Interviewer: The target is indolepyruvate ferredoxin oxidoreductase from a Candidatus Bathyarchaeota archaeon, or possibly one domain of it: MIEVRGKKKTLDLMIAGVGGQGNVSASRIVGTALIEAGYKVSIGETFGMSQRGGAVVSHIRASKELPPPPLIPPMGADIVVGLEPMETLRTVLHYLTPGGTVITSVRPITPPEVNLGQAKYPKVEELLEAMRKLASKVISFDVYELAARAGSLQSANMVILGALSATGKIPCDEELLKKTIAERWPRAKEVNLKAFELGRDEALKQLKGE

The starting design is a 75-residue minibinder: RRYMVLVMAPINVDDEEEAQELAEEANDPEEVDDEELDEVWDLFEDLADELADLDDDDDDDDDAEYHLFYFIYPV

Predicted starting complex, target first:
Amino acid sequence: MIEVRGKKKTLDLMIAGVGGQGNVSASRIVGTALIEAGYKVSIGETFGMSQRGGAVVSHIRASKELPPPPLIPPMGADIVVGLEPMETLRTVLHYLTPGGTVITSVRPITPPEVNLGQAKYPKVEELLEAMRKLASKVISFDVYELAARAGSLQSANMVILGALSATGKIPCDEELLKKTIAERWPRAKEVNLKAFELGRDEALKQLKGE
Amino acid sequence: RRYMVLVMAPINVDDEEEAQELAEEANDPEEVDDEELDEVWDLFEDLADELADLDDDDDDDDDAEYHLFYFIYPV
């Protein structure tokens, strides 16, 4: 392996989900905060084709040196974060670096073929078990339960950003993320910041082995 | 504050390796200010919402992937 000085990445992050879960808004928050922290940021978004609620996968790459290419190569993600458990596993299988970190919601959003009886949605515990075989750490919880406690299901993406922040793998401090969230949605800042804090606290609990 | 921004138009490809090659070939960033950067983010979110909401029975390209690429850094 050739190590190239000044091209060492600081973060390769994937955010996985389905349409309507706020993937791109989460990418904007992380990207904006990393720019404010002095990083060069590259973001690539890919969209699951033409199906209602199709897959959305965000590639977020940060570096102090040169902006990396916007798509993370296979097996190159340091962290996979997922708002939908099946889409999380699909992303982990293709993109997670061996021994990387996974954060996933455990609440399914079933795709049309499952709703029409043309396919089965696996048991979520089987999805989590597969992730644990590939990751050194899997943080899992019902992201939407915490969003409801914060006051809005639409804040589920902020819950998972809080969990992500708790890992310490985002190279900007928690306060900058919270500032970015509050500035983006001034009228929803209380709900979004509460959601962030609930997710952070849940992830901290799991990181301690609670 | 000034930034360098690259935004690709949506790319209709069904092969990740081809998407990676196209993303690496995209290399024409523009310099923008804070207000222009917010407009770029808003455009990006609007396009992403449109692409994420495609569920029309008339969609003829089931394998298409759409890529919205950009990079940003302060100057």

Where do they meet?

Designer: The binder's third strand pairs with the target strand running from Val41 to Glu45. Its second helix lies against target Val24, Arg28 and Phe47, and its first helix meets the target loop around Pro70. These structures and all effects on binding are computed estimates, not measurements.

Interviewer: Call the best design so far the template. The first variant has aspartate in place of Leu68 and tyrosine in place of Phe71, both on the third strand. Leu68 pairs backbones with target Glu45, and Phe71 rests on target Ser42. Do the changes help or hurt?

Designer: They are predicted to hurt, and no reliable binding pose emerges. Aspartate is a poor strand former and may weaken the pairing, but either change could be responsible.

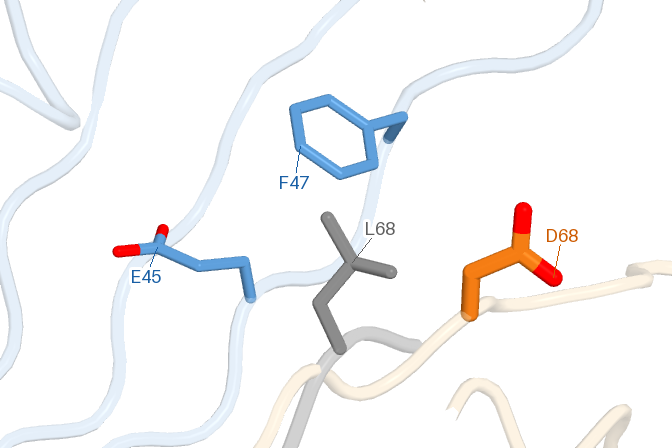
Aspartate (orange) in place of Leu68 (gray), overlaid on the earlier design's pose, with target Glu45 and Phe47 in blue. The close-ups each come from a single predicted structure, whose polar contacts are dashed; the discussion ignores those that don't recur across predictions.

Interviewer: Binder Phe69 sits against target Gly44, Pro70 and Leu71. Would leucine in its place mature affinity?

Designer: No, predicted affinity stays flat, so the template stands. Leucine reaches the same residues, suggesting it fills the space adequately. Elsewhere, binder Asp55 gains a hydrogen bond to the backbone of target Gly54.

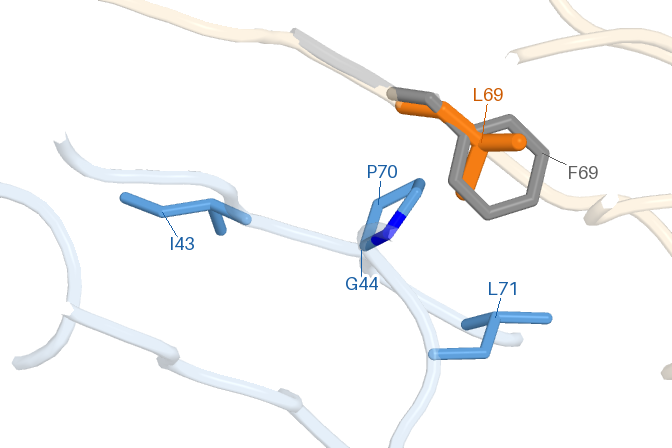
Leucine in place of Phe69, with target Gly44, Pro70 and Leu71.

Interviewer: Leu51, on the second helix, touches target Phe47. True or false: methionine in its place would favor binding.

Designer: False; modelled binding is about the same, and leucine stays. Methionine also meets Phe47, as does binder Tyr66 now. Either hydrophobic side chain seems to serve at position 51.

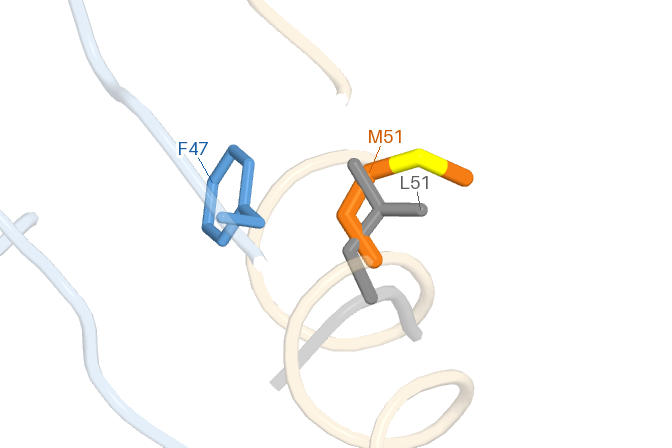
Methionine in place of Leu51, with target Phe47.

Interviewer: Pro74, ending the third strand, only grazes target Ile35 and Tyr39. Were the binder to carry arginine in its place, how would it fare?

Designer: Far better, by prediction, and this becomes the template. Arg74 forms a salt bridge with target Glu36, which also gains a hydrogen bond from binder Tyr3. The charge pairing probably helps, and removing proline may suit the strand too.

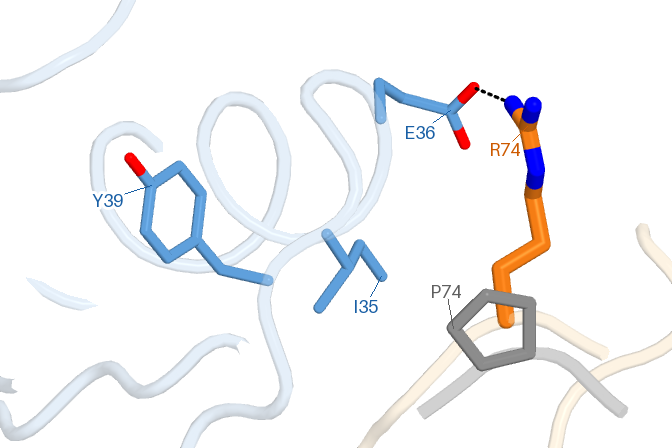
Arginine in place of Pro74, with target Ile35, Glu36 and Tyr39.

Interviewer: Next door, binder Tyr73 lies against target Lys40 and Pro67. Is arginine in its place better, worse or the same?

Designer: Far worse in the prediction, so tyrosine stays. Arginine still touches Lys40 but loses Pro67, and the binder shifts position. The likely cost is trading a ring that fits against proline for a positive charge beside lysine.

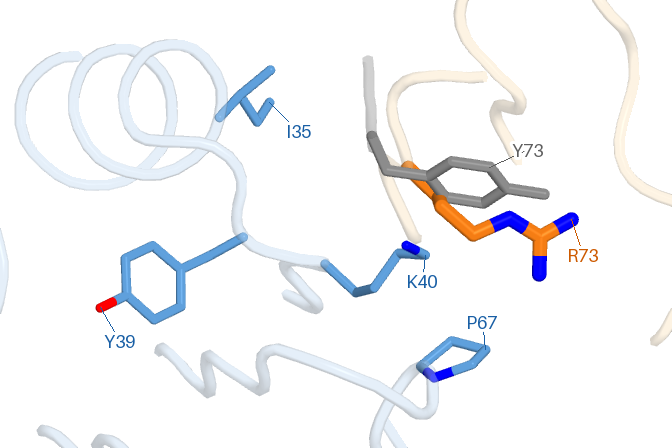
Arginine in place of Tyr73, with target Lys40 and Pro67.

Interviewer: Take lysine in place of Leu37 and glutamine in place of Phe71. Leu37, on the second helix, has no consistent target contact, while Phe71 touches target Ser42 and Pro70. Does the binder still hold on as well?

Designer: No, it is expected to hold on far less well, and it cannot be placed with confidence. Losing the ring may weaken the interface, or lysine may disturb the binder's fold. Neither change is kept.

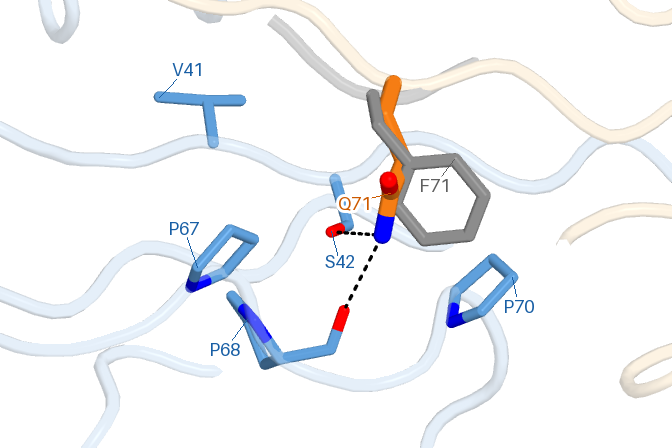
Glutamine in place of Phe71, with target Ser42 and Pro70.

Interviewer: What about phenylalanine in place of that same Leu37, with leucine in place of Asp62, a loop residue that just brushes target Gln51? Help or hurt?

Designer: The pair hurts predicted binding and is dropped. Phe37 reaches target Ile35, while Leu62 finds no steady partner. On the first helix, binder Glu16 and Gln20 lose contacts with target Pro69 and Leu71, though other contacts form. That rearrangement may be the cost, but it cannot be pinned on one change.

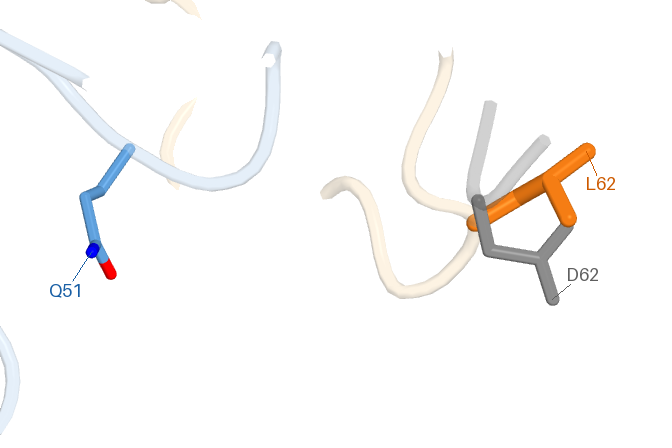
Leucine in place of Asp62, with target Gln51.

Interviewer: His67, on the third strand, touches and hydrogen-bonds to target Thr46. Would valine in its place count as affinity-maturing?

Designer: No, it erodes computed affinity, so histidine stays. Valine still touches Thr46, but its side chain cannot hydrogen-bond, which plausibly explains the loss. The first helix's contacts also rearrange.

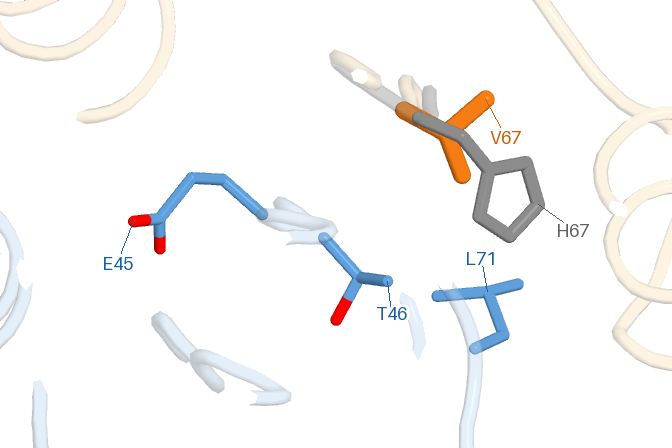
Valine in place of His67, with target Glu45, Thr46 and Leu71.

Interviewer: Consider glutamate in place of Ala52 and isoleucine in place of Tyr70. Ala52, on the second helix, touches target Phe47, and Tyr70 pairs backbones with target Ile43. True or false: these would favor binding.

Designer: True, as predicted, and both enter the template. Glu52 keeps Phe47, reaches target Gly19 and Val56, and hydrogen-bonds to the backbone of target Gly20. Ile70 keeps the pairing and nestles against Ile43. Glutamate's longer reach and isoleucine's preference for strands could both contribute.

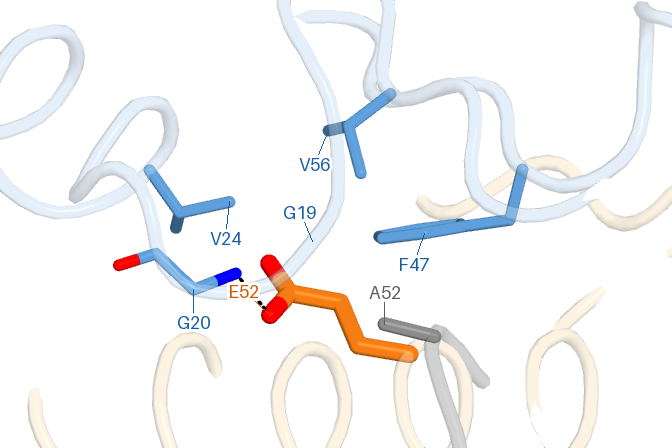
Glutamate in place of Ala52, with target Gly19, Gly20, Phe47 and Val56.

Interviewer: Binder Phe71 still rests on target Ser42 and Pro70. With histidine in its place, how would the binder fare?

Designer: It is predicted to be on par with the template, which stays as it is. Histidine keeps both contacts and adds a hydrogen bond to Ser42. Perhaps that bond only repays the cost of taking a polar ring out of water.

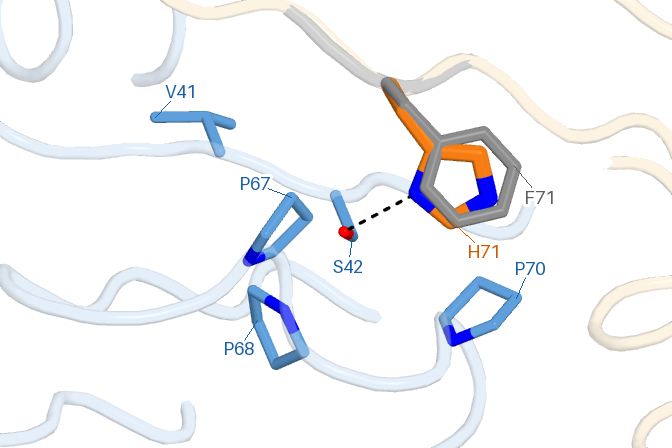
Histidine in place of Phe71, with target Ser42 and Pro70.

Interviewer: The binder's own Glu45, on the second helix, forms salt bridges with target Arg28 and Arg184 and a hydrogen bond with target Ser25. Is threonine in its place better, worse or the same?

Designer: About the same in predicted binding, and it is not adopted. Threonine makes only a hydrogen bond to Arg28. The lost bridges may add little net benefit, possibly because binder Asp38 and Asp42 also pair with Arg28.

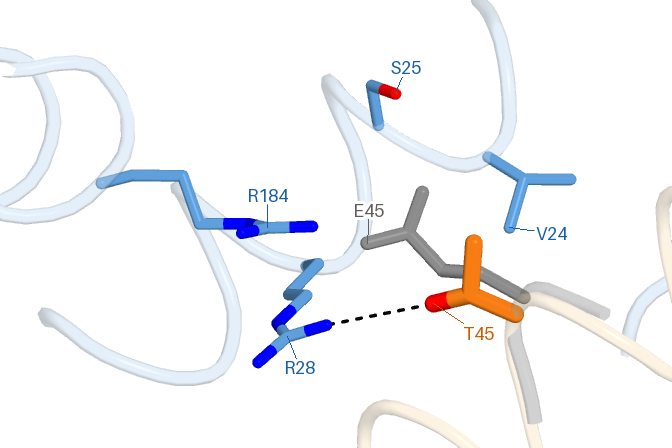
Threonine in place of binder Glu45, with target Ser25, Arg28 and Arg184.

Interviewer: Return to binder Phe69, against target Gly44, Pro70 and Leu71. With methionine in its place, does the binder hold on as well?

Designer: No, its predicted hold is far weaker, so phenylalanine stays. Methionine keeps Pro70 and Leu71 but loses Gly44, which both phenylalanine and leucine reach. This spot may need a ring or a branched side chain to fill its width.

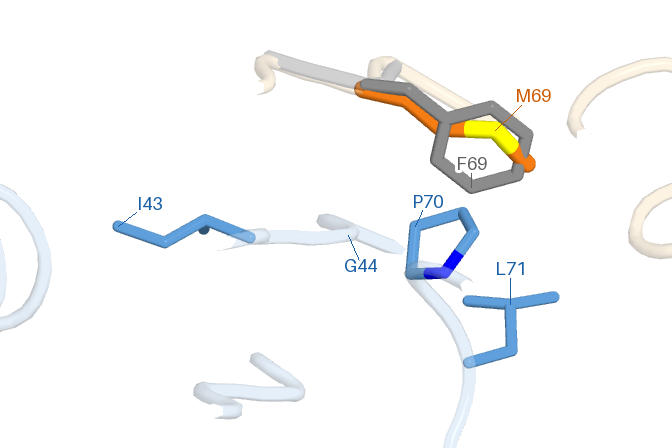
Methionine in place of Phe69, with target Gly44, Pro70 and Leu71.

Interviewer: Asp55, on the second helix, hydrogen-bonds to the backbone of target Gly54. Does alanine in its place help or hurt?

Designer: It helps predicted binding and joins the template. Alanine gives up that bond and settles against target Phe47. A small, nonpolar, helix-favoring residue probably suits the edge of that ring better than a charge does.

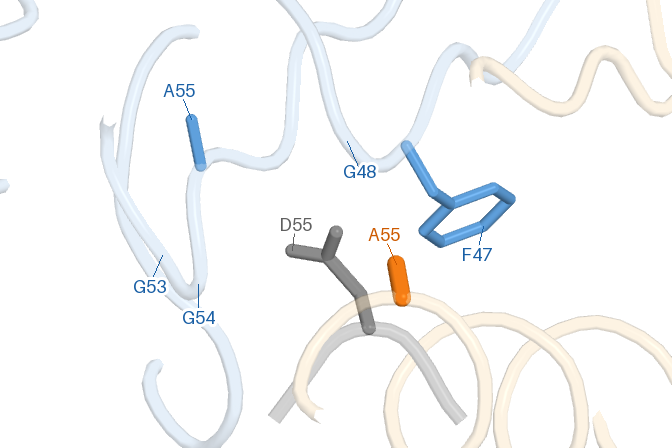
Alanine in place of Asp55, with target Phe47 and Gly54.

Interviewer: Now take isoleucine in place of Val13, a loop residue without regular target contact, and histidine in place of Phe71, which touches target Ser42 and Pro70. Would that mature affinity?

Designer: No, predicted affinity falls, and neither is kept. Ile13 gains no stable contact. His71 touches Pro70 and hydrogen-bonds to Ser42, but no longer fits snugly against it. Histidine alone is neutral on the earlier template, so the cause could be Ile13, the combination or the newer template; the contacts don't settle it.

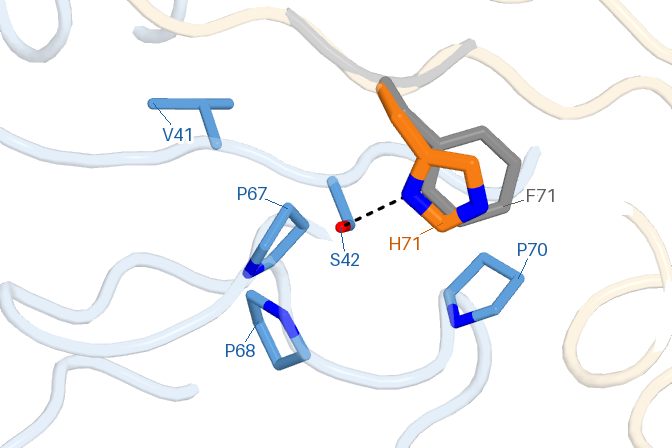
Histidine in place of Phe71, with target Val41, Ser42 and Pro70.

Interviewer: Binder Ile72 leans on target Ile35 and pairs backbones with target Val41. True or false: valine in its place would favor binding.

Designer: False; computed binding is essentially unaffected, and isoleucine stays. Valine preserves both interactions, so the extra carbon appears dispensable.

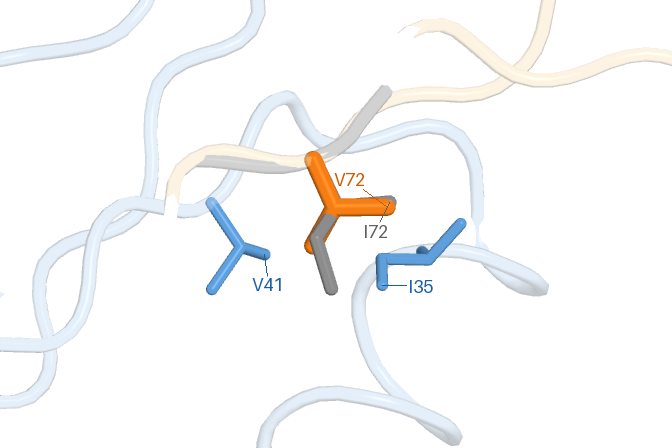
Valine in place of Ile72, with target Ile35 and Val41.

Interviewer: Binder Ile70 meets target Ile43 through both backbone and side chain. Were phenylalanine in its place, how would the binder fare?

Designer: It is expected to fare worse, so the change is dropped. The backbone bond survives, but the side chain no longer fits against Ile43, although binder Phe44 now reaches it. A compact, branched residue seems to suit position 70 better than this ring.

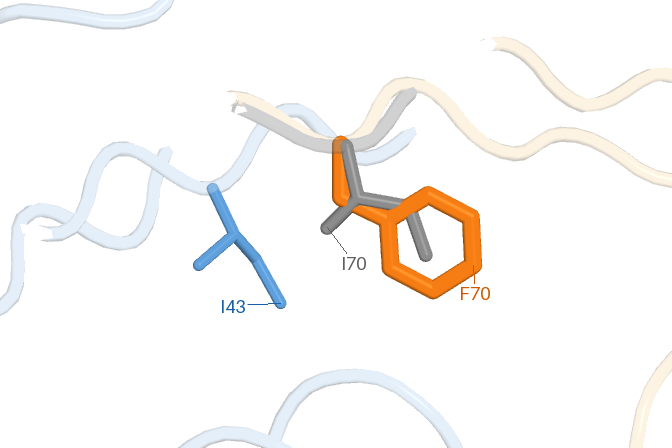
Phenylalanine in place of Ile70, with target Ile43.

Interviewer: Which design comes out best overall?

Designer: The one with glutamate in place of Ala52, alanine in place of Asp55, isoleucine in place of Tyr70 and arginine in place of Pro74. It is predicted to bind far better than the starting design, with a confidently modelled interface.

Its sequence is: RRYMVLVMAPINVDDEEEAQELAEEANDPEEVDDEELDEVWDLFEDLADELEDLADDDDDDDDAEYHLFIFIYRV

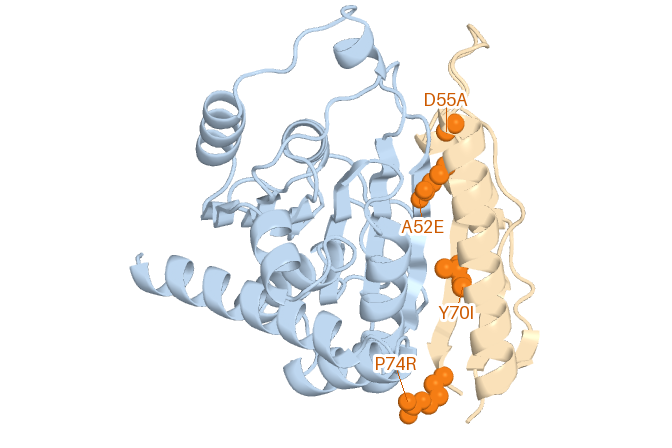
The final complex, with the target pale blue, the binder pale orange and side chains that differ from the start as orange spheres.

Interviewer: So what does this target want from a binder?

Designer: The predictions favor a strand paired with target Val41 through Phe47, carrying closely fitted side chains. On the binder, that means hydrogen-bonding histidine at 67, phenylalanine or leucine at 69, isoleucine at 70, and isoleucine or valine at 72. Phenylalanine is the safest choice at 71, tyrosine at 73 covers target Pro67, and arginine at 74 pairs with target Glu36.

On the second helix, they favor nonpolar residues around target Phe47: leucine or methionine at 51 and alanine at 55. Glutamate at 52 is favored too, though it is only seen together with Ile70. Acidic residues face target Arg28, but binder position 45 tolerates threonine.

The predictions argue against valine at 67, methionine at 69, phenylalanine at 70 and arginine at 73. Aspartate at 68 and glutamine at 71 are suspect, though each comes with a second change. An added hydrogen bond does not guarantee better predicted binding, and giving one up can pay when the replacement suits its surroundings.